# Side-chain swaps in a minibinder against glutaredoxin

The target was glutaredoxin from Desulfovibrionaceae.

Target sequence: MIDVLEEIMNRKITLYALSTCTHCHNVGTLLEELLGPKGFTHIYVDRLSGDERNITMRALRTKNPEMSFPTTVIGDKVITGEKLDVIRKLVEEASPQK

Starting binder: YEHAIRIMKRYAQSKDKATFKIGGMLFADVLEDFLENGEPIEELRSLYEKFRNRIRKYDPELAEELERLFAKN

The predicted pose of the binder on its target:
């Protein structure tokens, strides 16, 4: 039986960002508009340390070998750069109801 | 590997602290991959010596981790 947490995680949206990145902030603004400030995970990779940093770097490198910022993960989809139209479409598809 | 090393070098050349830290973190991840796969690490060691002091300045914890990794080899 697939539990509810796995379904929620399948719709989970993660933004990998740098603290000083303007394009990352623009994507973050869109995600807040679409999902609310708590509707997605916003990760400032440059602020990470310890095991959390190691895990995050391995995951990001696997998802986006270019290591570019921003990198937006929507379910299994990985969107690199400030591609607001693409991100909006995918977010709406991943969350067919509010 | 070659792609990750190129990106790592670009980030490590940055004067921006946040961008440089990403380069160091990527370097550590690549080094761990090489060690896990038994790949030769001489190029990585040479590159590390070039940036070692700045890594220590900006991210002392990462510097300690890297020193441990190289000391085991």
């Amino acid at each position: 039986m697939i539990d509810v947490l796995e379904e929620i995680m399948n719709r989970k949206i993660t933004l990998y960002a740098l603290s000083t990145c303007t394009h990352c902030h623009n994507v973050g603004t869109l995600l807040e508009e679409l999902l609310g400030p708590k509707g997605f995970t916003h990760i400032y990779v440059d602020r990470l340390s310890g095991d959390e940093r190691n895990i995050t770097m391995r995951a990001l490198r696997t998802k986006n070998p270019e290591m570019s910022f921003p990198t937006t993960v929507i379910g299994d989809k990985v969107i690199t750069g400030e591609k607001l139209d693409v991100i909006r479409k995918l977010v709406e598809e991943a969350s067919p109801q509010k | 590997y070659e792609h990750a090393i190129r990106i790592m070098k670009r980030y490590a050349q940055s004067k921006d602290k946040a961008t440089f830290k990403i380069g160091g973190m990527l370097f550590a991840d690549v080094l761990e991959d090489f060690l896990e796969n038994g790949e030769p690490i001489e190029e990585l060691r040479s590159l590390y010596e070039k940036f070692r002091n700045r890594i220590r300045k900006y991210d002392p914890e990462l510097a300690e981790e890297l020193e441990r990794l190289f000391a085991k080899n």

All structures and binding effects here were computed, not measured.

## Ile7Arg and Ile22Phe

With arginine in place of the binder's Ile7 and phenylalanine in place of Ile22, predicted binding was about the same. Arg7 added a salt bridge to target Glu66, though binder His3 lost its hydrogen bond there. Phe22 kept target Leu18, Val45 and Phe69, trading Asp46 for Met57 and Met67. Gains and losses may have cancelled, and the starting binder remained the template.

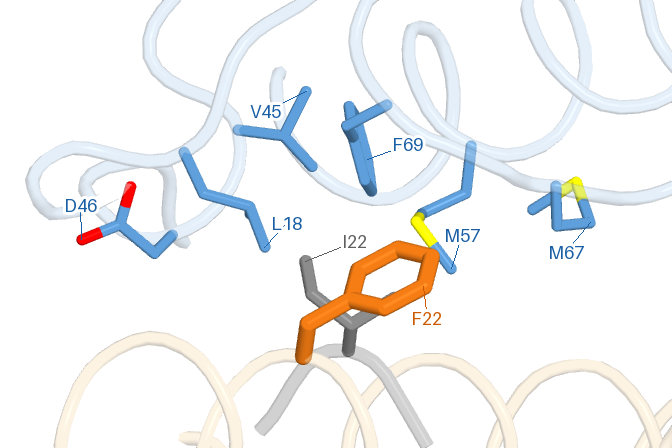
Ile22Phe (old side chain gray, new orange) with target Leu18, Val45, Met57, Met67 and Phe69 (blue). Here and below, any dashes link polar atoms that lie close in one sampled model; the discussion ignores those that don't recur across predictions.

## Ala18Lys, Ile22His and Met25Trp

Predicted affinity decreased with lysine, histidine and tryptophan in place of binder Ala18, Ile22 and Met25. No reliable complex emerged. Ile22 and Met25 had rested on largely hydrophobic target surface, so added polarity or bulk may have spoiled the fit.

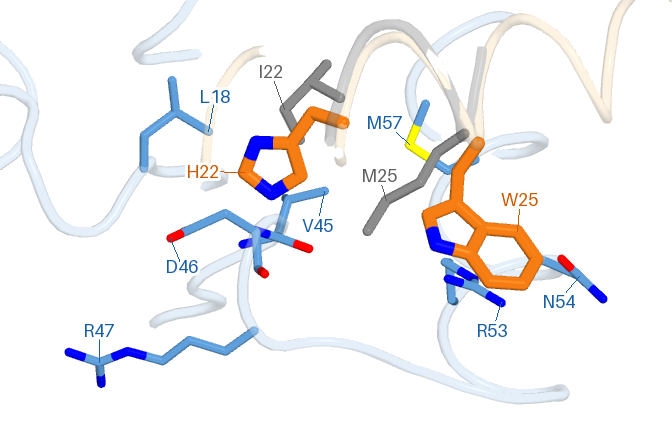
Ile22His and Met25Trp, overlaid on the template's pose, with target Leu18, Val45, Arg53 and Met57.

## Ile22Trp, Val30Gln and Leu62Glu

A design with tryptophan, glutamine and glutamate in place of Ile22, Val30 and Leu62 was expected to be a weaker binder. Its placement was uncertain. Tryptophan may have overfilled a site that accepted phenylalanine, or Leu62's packing against target Arg53 may have been missed.

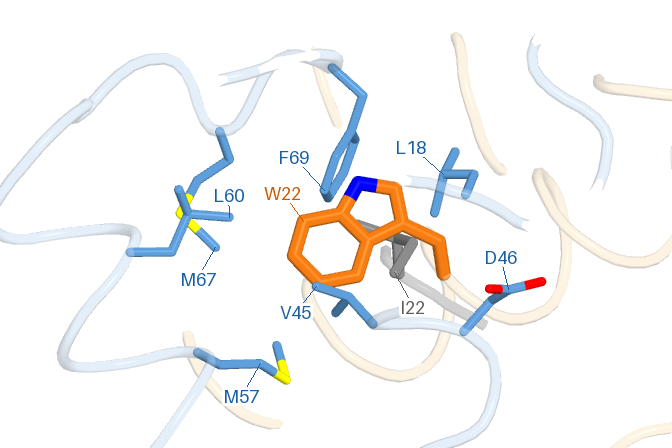
Ile22Trp among target Leu18, Val45, Met67 and Phe69.

## Thr19Val, Lys21His and Val30Tyr

Valine, histidine and tyrosine in place of binder Thr19, Lys21 and Val30 made predicted binding weaker, with no dependable pose. Only Lys21 had made a firm contact, a hydrogen bond to the backbone of target Asp46, which the shorter histidine perhaps could not reach.

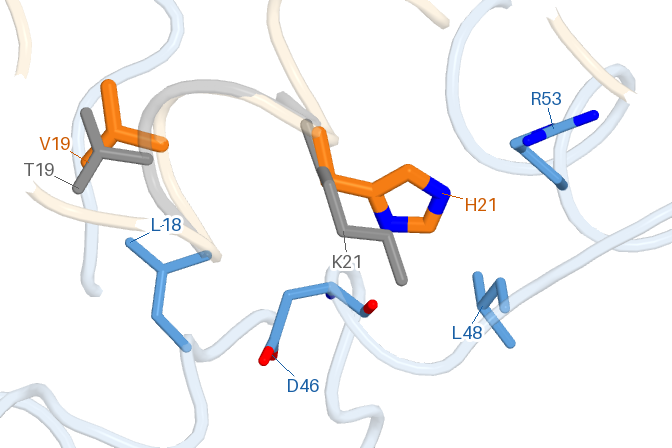
Lys21His and Thr19Val, overlaid on the template's pose, with target Leu18 and Asp46.

## Gln13Lys and Asp29Ser

Lysine in place of binder Gln13 and serine in place of Asp29 left predicted affinity essentially unchanged. Position 13 made no lasting contact either way. Serine gave up salt bridges to target Arg58 and Arg61 but hydrogen-bonded to Arg61, which may have compensated.

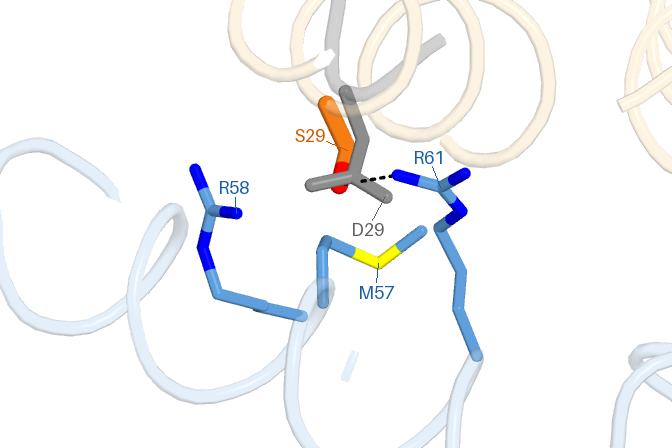
Asp29Ser beside target Met57, Arg58 and Arg61.

## Ile7Met and Glu61Tyr

With methionine in place of binder Ile7 and tyrosine in place of Glu61, predicted binding was weaker. Ile7 had leaned on target Glu66, while binder Glu61 had only grazed target Ser49, Gly50 and Arg53. Without a trustworthy new pose, the cause stayed unclear.

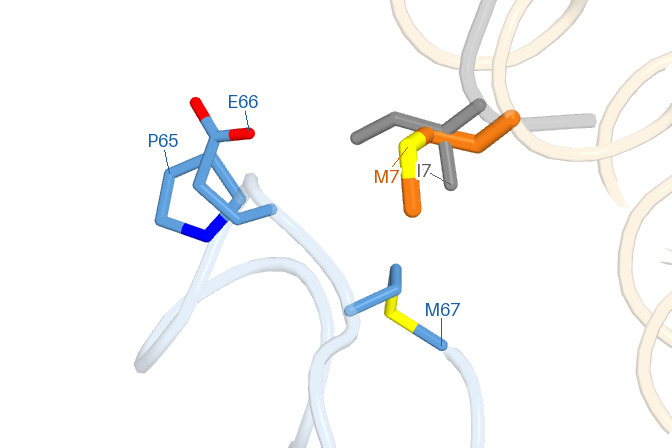
Ile7Met beside target Pro65, Glu66 and Met67.

## Met25Gln and Asp29Ser

Glutamine in place of binder Met25, with serine again in place of Asp29, decreased predicted affinity and left the complex unresolved. Since Ser29 had been tolerated earlier, suspicion fell on glutamine, whose polar amide probably replaced methionine poorly against target Met57 and Arg53.

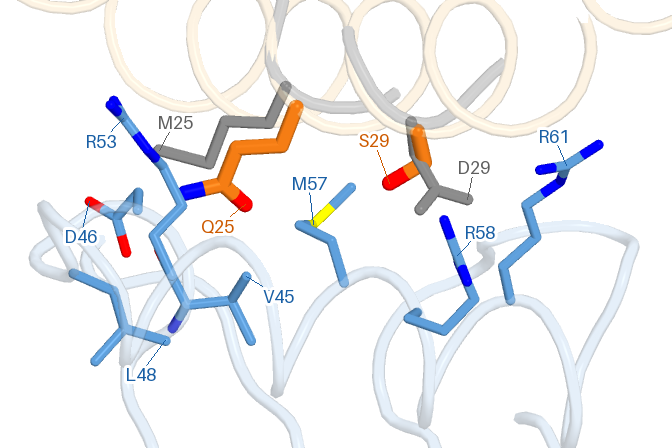
Met25Gln and Asp29Ser, overlaid on the template's pose, with target Arg53, Met57, Arg58 and Arg61.

## Ile7Asn, Asp59Gln and Leu62Tyr

Predicted binding was weaker with asparagine, glutamine and tyrosine in place of binder Ile7, Asp59 and Leu62. The design found no convincing position. Neutralizing Asp59 removed a salt-bridge partner of target Arg53, while the other swaps may have disturbed packing against target Glu66 and Arg53.

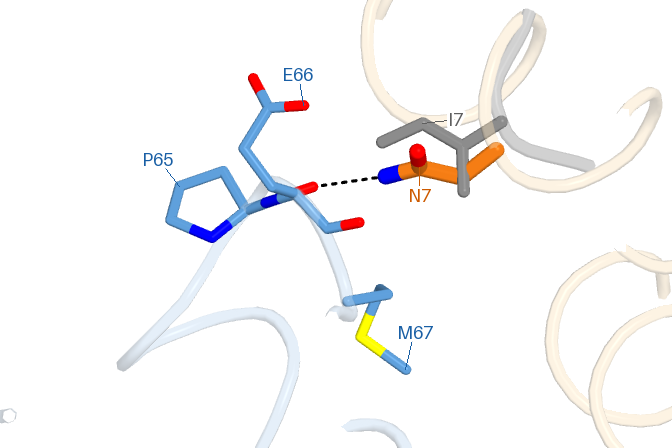
Ile7Asn beside target Pro65, Glu66 and Met67.

## Tyr11Asn and Glu61Leu

Predicted affinity held about level with asparagine in place of binder Tyr11 and leucine in place of Glu61. Tyr11's hydrogen bond to the backbone of target Met67 disappeared, and neither new residue held a contact. New polar links from binder His3, Arg6 and Arg10 to target Pro65 and Glu66 possibly made up for it.

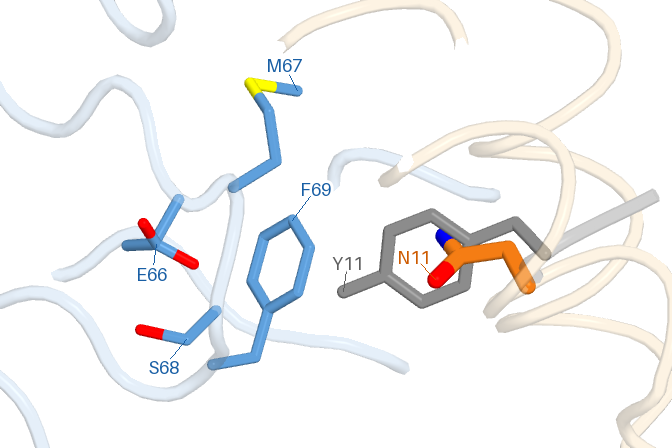
Tyr11Asn near target Met67 and Phe69.

## Tyr1Leu, Ala4Phe and Leu35Ile

With leucine, phenylalanine and isoleucine in place of binder Tyr1, Ala4 and Leu35, predicted binding was far stronger. This design became the template.

Ala4 had scarcely reached target Arg61, whereas Phe4 packed against both Arg61 and Pro65. Aromatic rings sit well against arginine and proline, and binder Leu1 and Ile35 made no stable contact, so Phe4 was the likeliest contributor, though it was not tested alone. Elsewhere, binder Asp16 gained a hydrogen bond to target Thr20, and binder Glu61 took over Asp59's salt bridge to target Arg53.

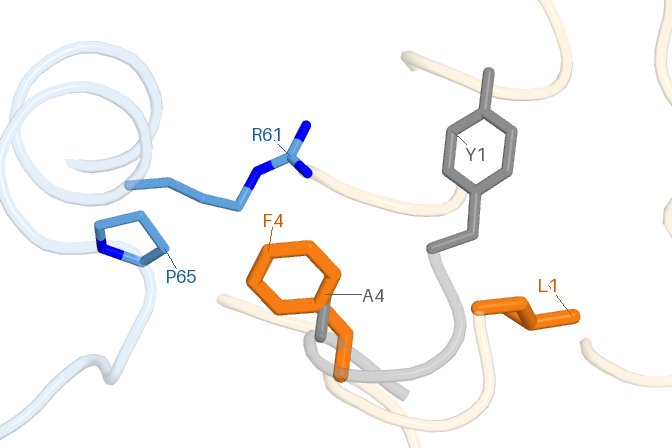
Ala4Phe and Tyr1Leu with target Arg61 and Pro65.

## Tyr11Gln and Asp29Glu

Glutamine in place of the new template's Tyr11 and glutamate in place of Asp29 decreased predicted affinity. The hydrogen bond to target Met67 and salt bridges to Arg58 and Arg61 survived. However, binder Leu26 came away from target Arg61 and Met67, suggesting a cost in neighboring packing.

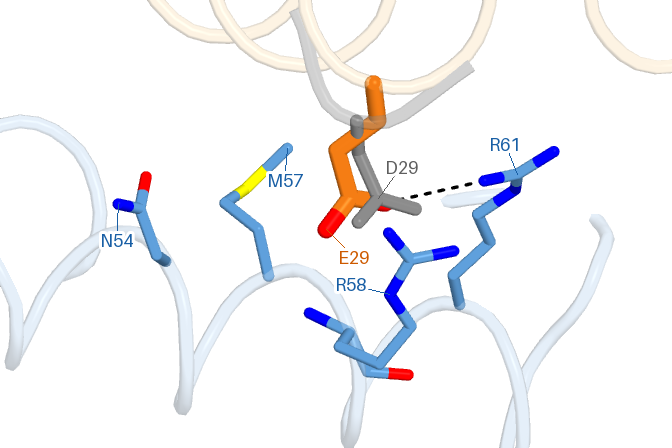
Asp29Glu beside target Met57, Arg58 and Arg61.

## Phe4Asp and Tyr11Ile

Aspartate in place of binder Phe4 and isoleucine in place of Tyr11 gave weaker predicted binding. Asp4 formed a salt bridge with target Arg61 but lost the ring's packing, and isoleucine's side chain could not hydrogen-bond to target Met67. The new charge pair apparently did not cover those losses.

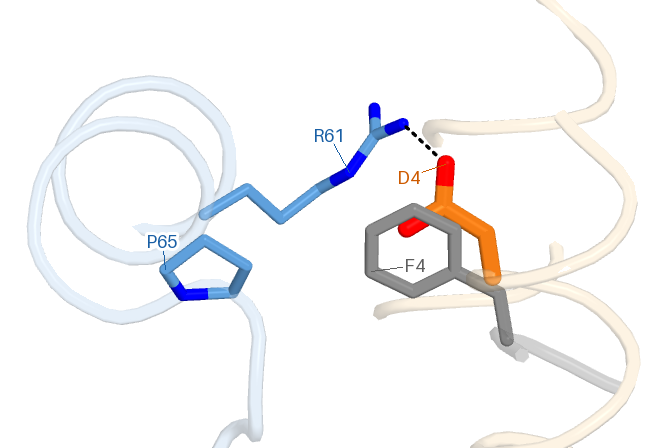
Phe4Asp beside target Arg61 and Pro65.

## Arg10Glu and Glu65Arg

Predicted affinity decreased sharply with glutamate in place of binder Arg10 and arginine in place of Glu65. No credible pose remained. Glu65 had paired with target Arg53 and hydrogen-bonded to Asn54, and binder Arg10 had lain near target Glu66, so both reversals probably brought like charges together.

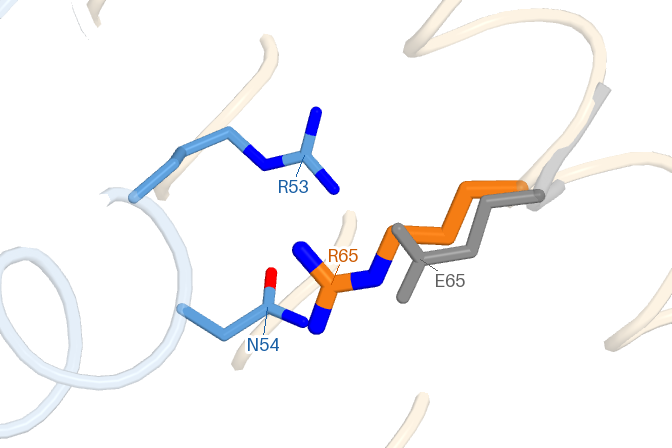
Glu65Arg, overlaid on the template's pose, with target Arg53 and Asn54.

## Ile22Lys and Val30Trp

With lysine in place of Ile22 and tryptophan in place of Val30, the design was expected to be a much weaker binder. It could not be placed reliably. Lysine likely forced a charge against target Leu18, Val45 and Phe69, while tryptophan may have crowded target Arg61, where valine had rested.

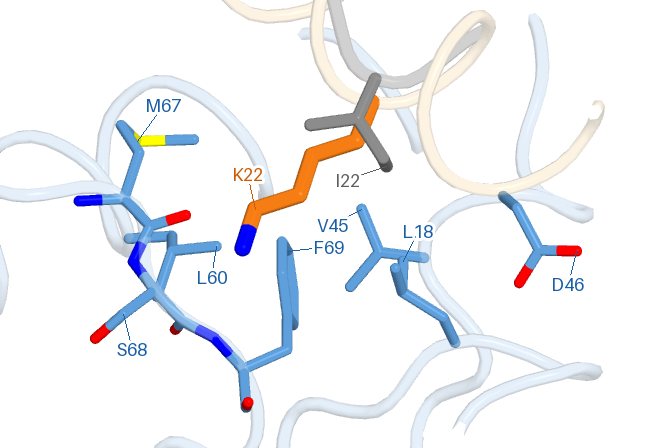
Ile22Lys, overlaid on the template's pose, with target Leu18, Val45 and Phe69.

## Met8Ala and Thr19His

Alanine in place of binder Met8 and histidine in place of Thr19 increased predicted affinity, and both joined the template. His19 packed against target Leu18, which threonine had only brushed. Position 8 held no target contact, but shrinking it may have let the helices settle: binder Phe4, Tyr11 and Leu26 gained packing with target Met67, Phe69 and Met57, respectively, although Leu26 left target Arg61.

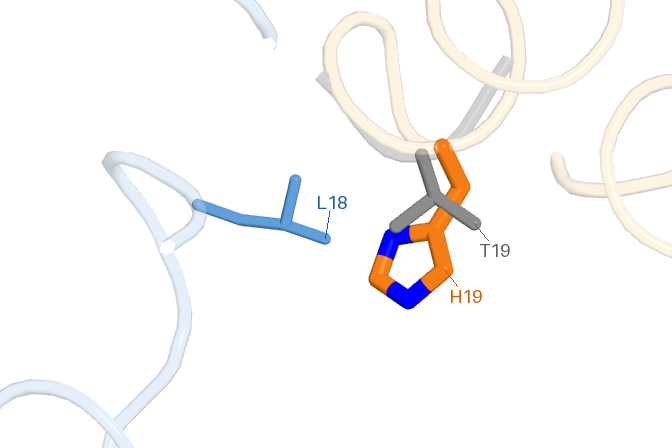
Thr19His beside target Leu18.

## Phe4Val, Lys21His and Leu62Asp

Predicted binding was far weaker with valine, histidine and aspartate in place of binder Phe4, Lys21 and Leu62. The complex was poorly defined. Each swap shortened a contacting side chain, plausibly sacrificing packing around target Pro65, the hydrogen bond to Asp46 and packing against Arg53.

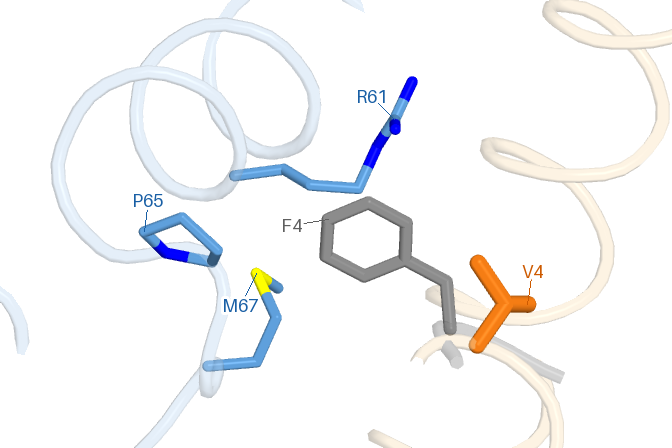
Phe4Val with target Arg61, Pro65 and Met67.

## Asp16Glu and Met25Lys

Glutamate in place of binder Asp16 and lysine in place of Met25 greatly decreased predicted affinity, leaving no clear pose. Met25 had nestled against target Asp46, Arg53 and Met57, so lysine may have been repelled by the arginine. The longer Glu16 could also have missed the hydrogen bond to target Thr20.

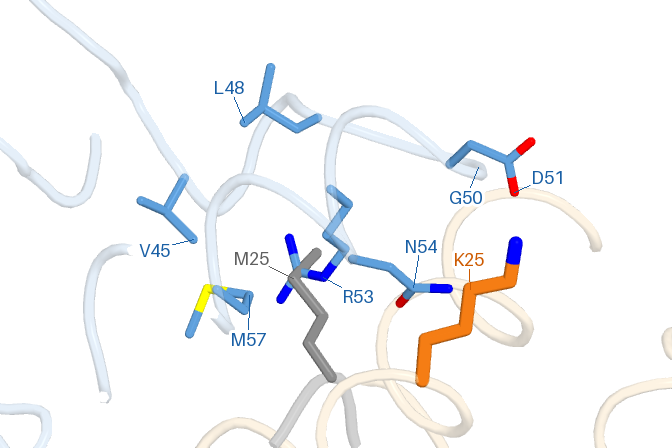
Met25Lys near target Val45, Arg53 and Met57.

## Asp33Glu and Glu39Arg

With glutamate in place of binder Asp33 and arginine in place of Glu39, predicted binding was stronger, and both swaps were kept. Glu33 retained the salt bridge to target Arg61, while position 39 still made no persistent contact. Binder Leu26 and Asp29 gained packing against that target arginine, which the longer acid perhaps positioned better.

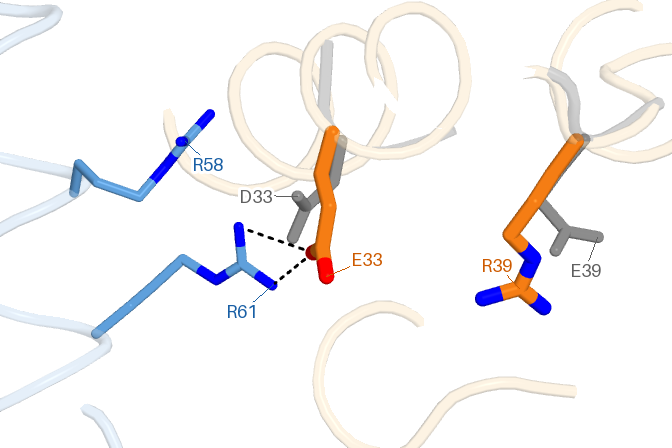
Asp33Glu and Glu39Arg with target Arg58 and Arg61.

## What the target wanted

That last design was the best overall, with far stronger predicted binding than the start. It carried Leu1, Phe4, Ala8, His19, Glu33, Ile35 and Arg39.

Final binder: LEHFIRIAKRYAQSKDKAHFKIGGMLFADVLEEFIENGRPIEELRSLYEKFRNRIRKYDPELAEELERLFAKN

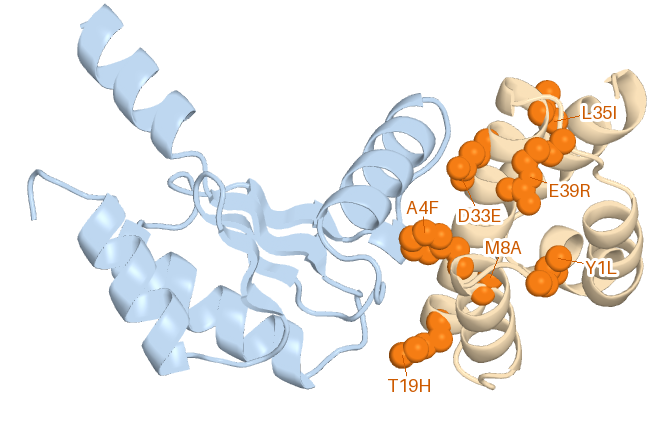
The final complex, with the target pale blue, the binder pale orange and changed side chains as orange spheres.

The predictions favored a hydrophobic center, with binder Ile22, Met25 and Leu26 covering target Leu18, Val45, Met57, Met67 and Phe69. Rings extended that packing, Phe4 against target Arg61, Pro65 and Met67, and His19 against target Leu18. Binder Tyr11 and Lys21 supplied hydrogen bonds to the target backbone.

Around this center, the predictions favored acids facing the target's arginines: binder Asp29, Glu33 and Glu36 toward target Arg58 and Arg61, and binder Glu61 and Glu65, alongside the hydrophobic Leu62, toward target Arg53. Phenylalanine at binder position 22 and serine at 29 appeared tolerable.

They disfavored designs with polar, charged or tryptophan side chains at binder positions 22 or 25, a smaller residue replacing Phe4, histidine at 21, or a positive charge at 65. Because the swaps always came in groups, each single-position preference remained an inference.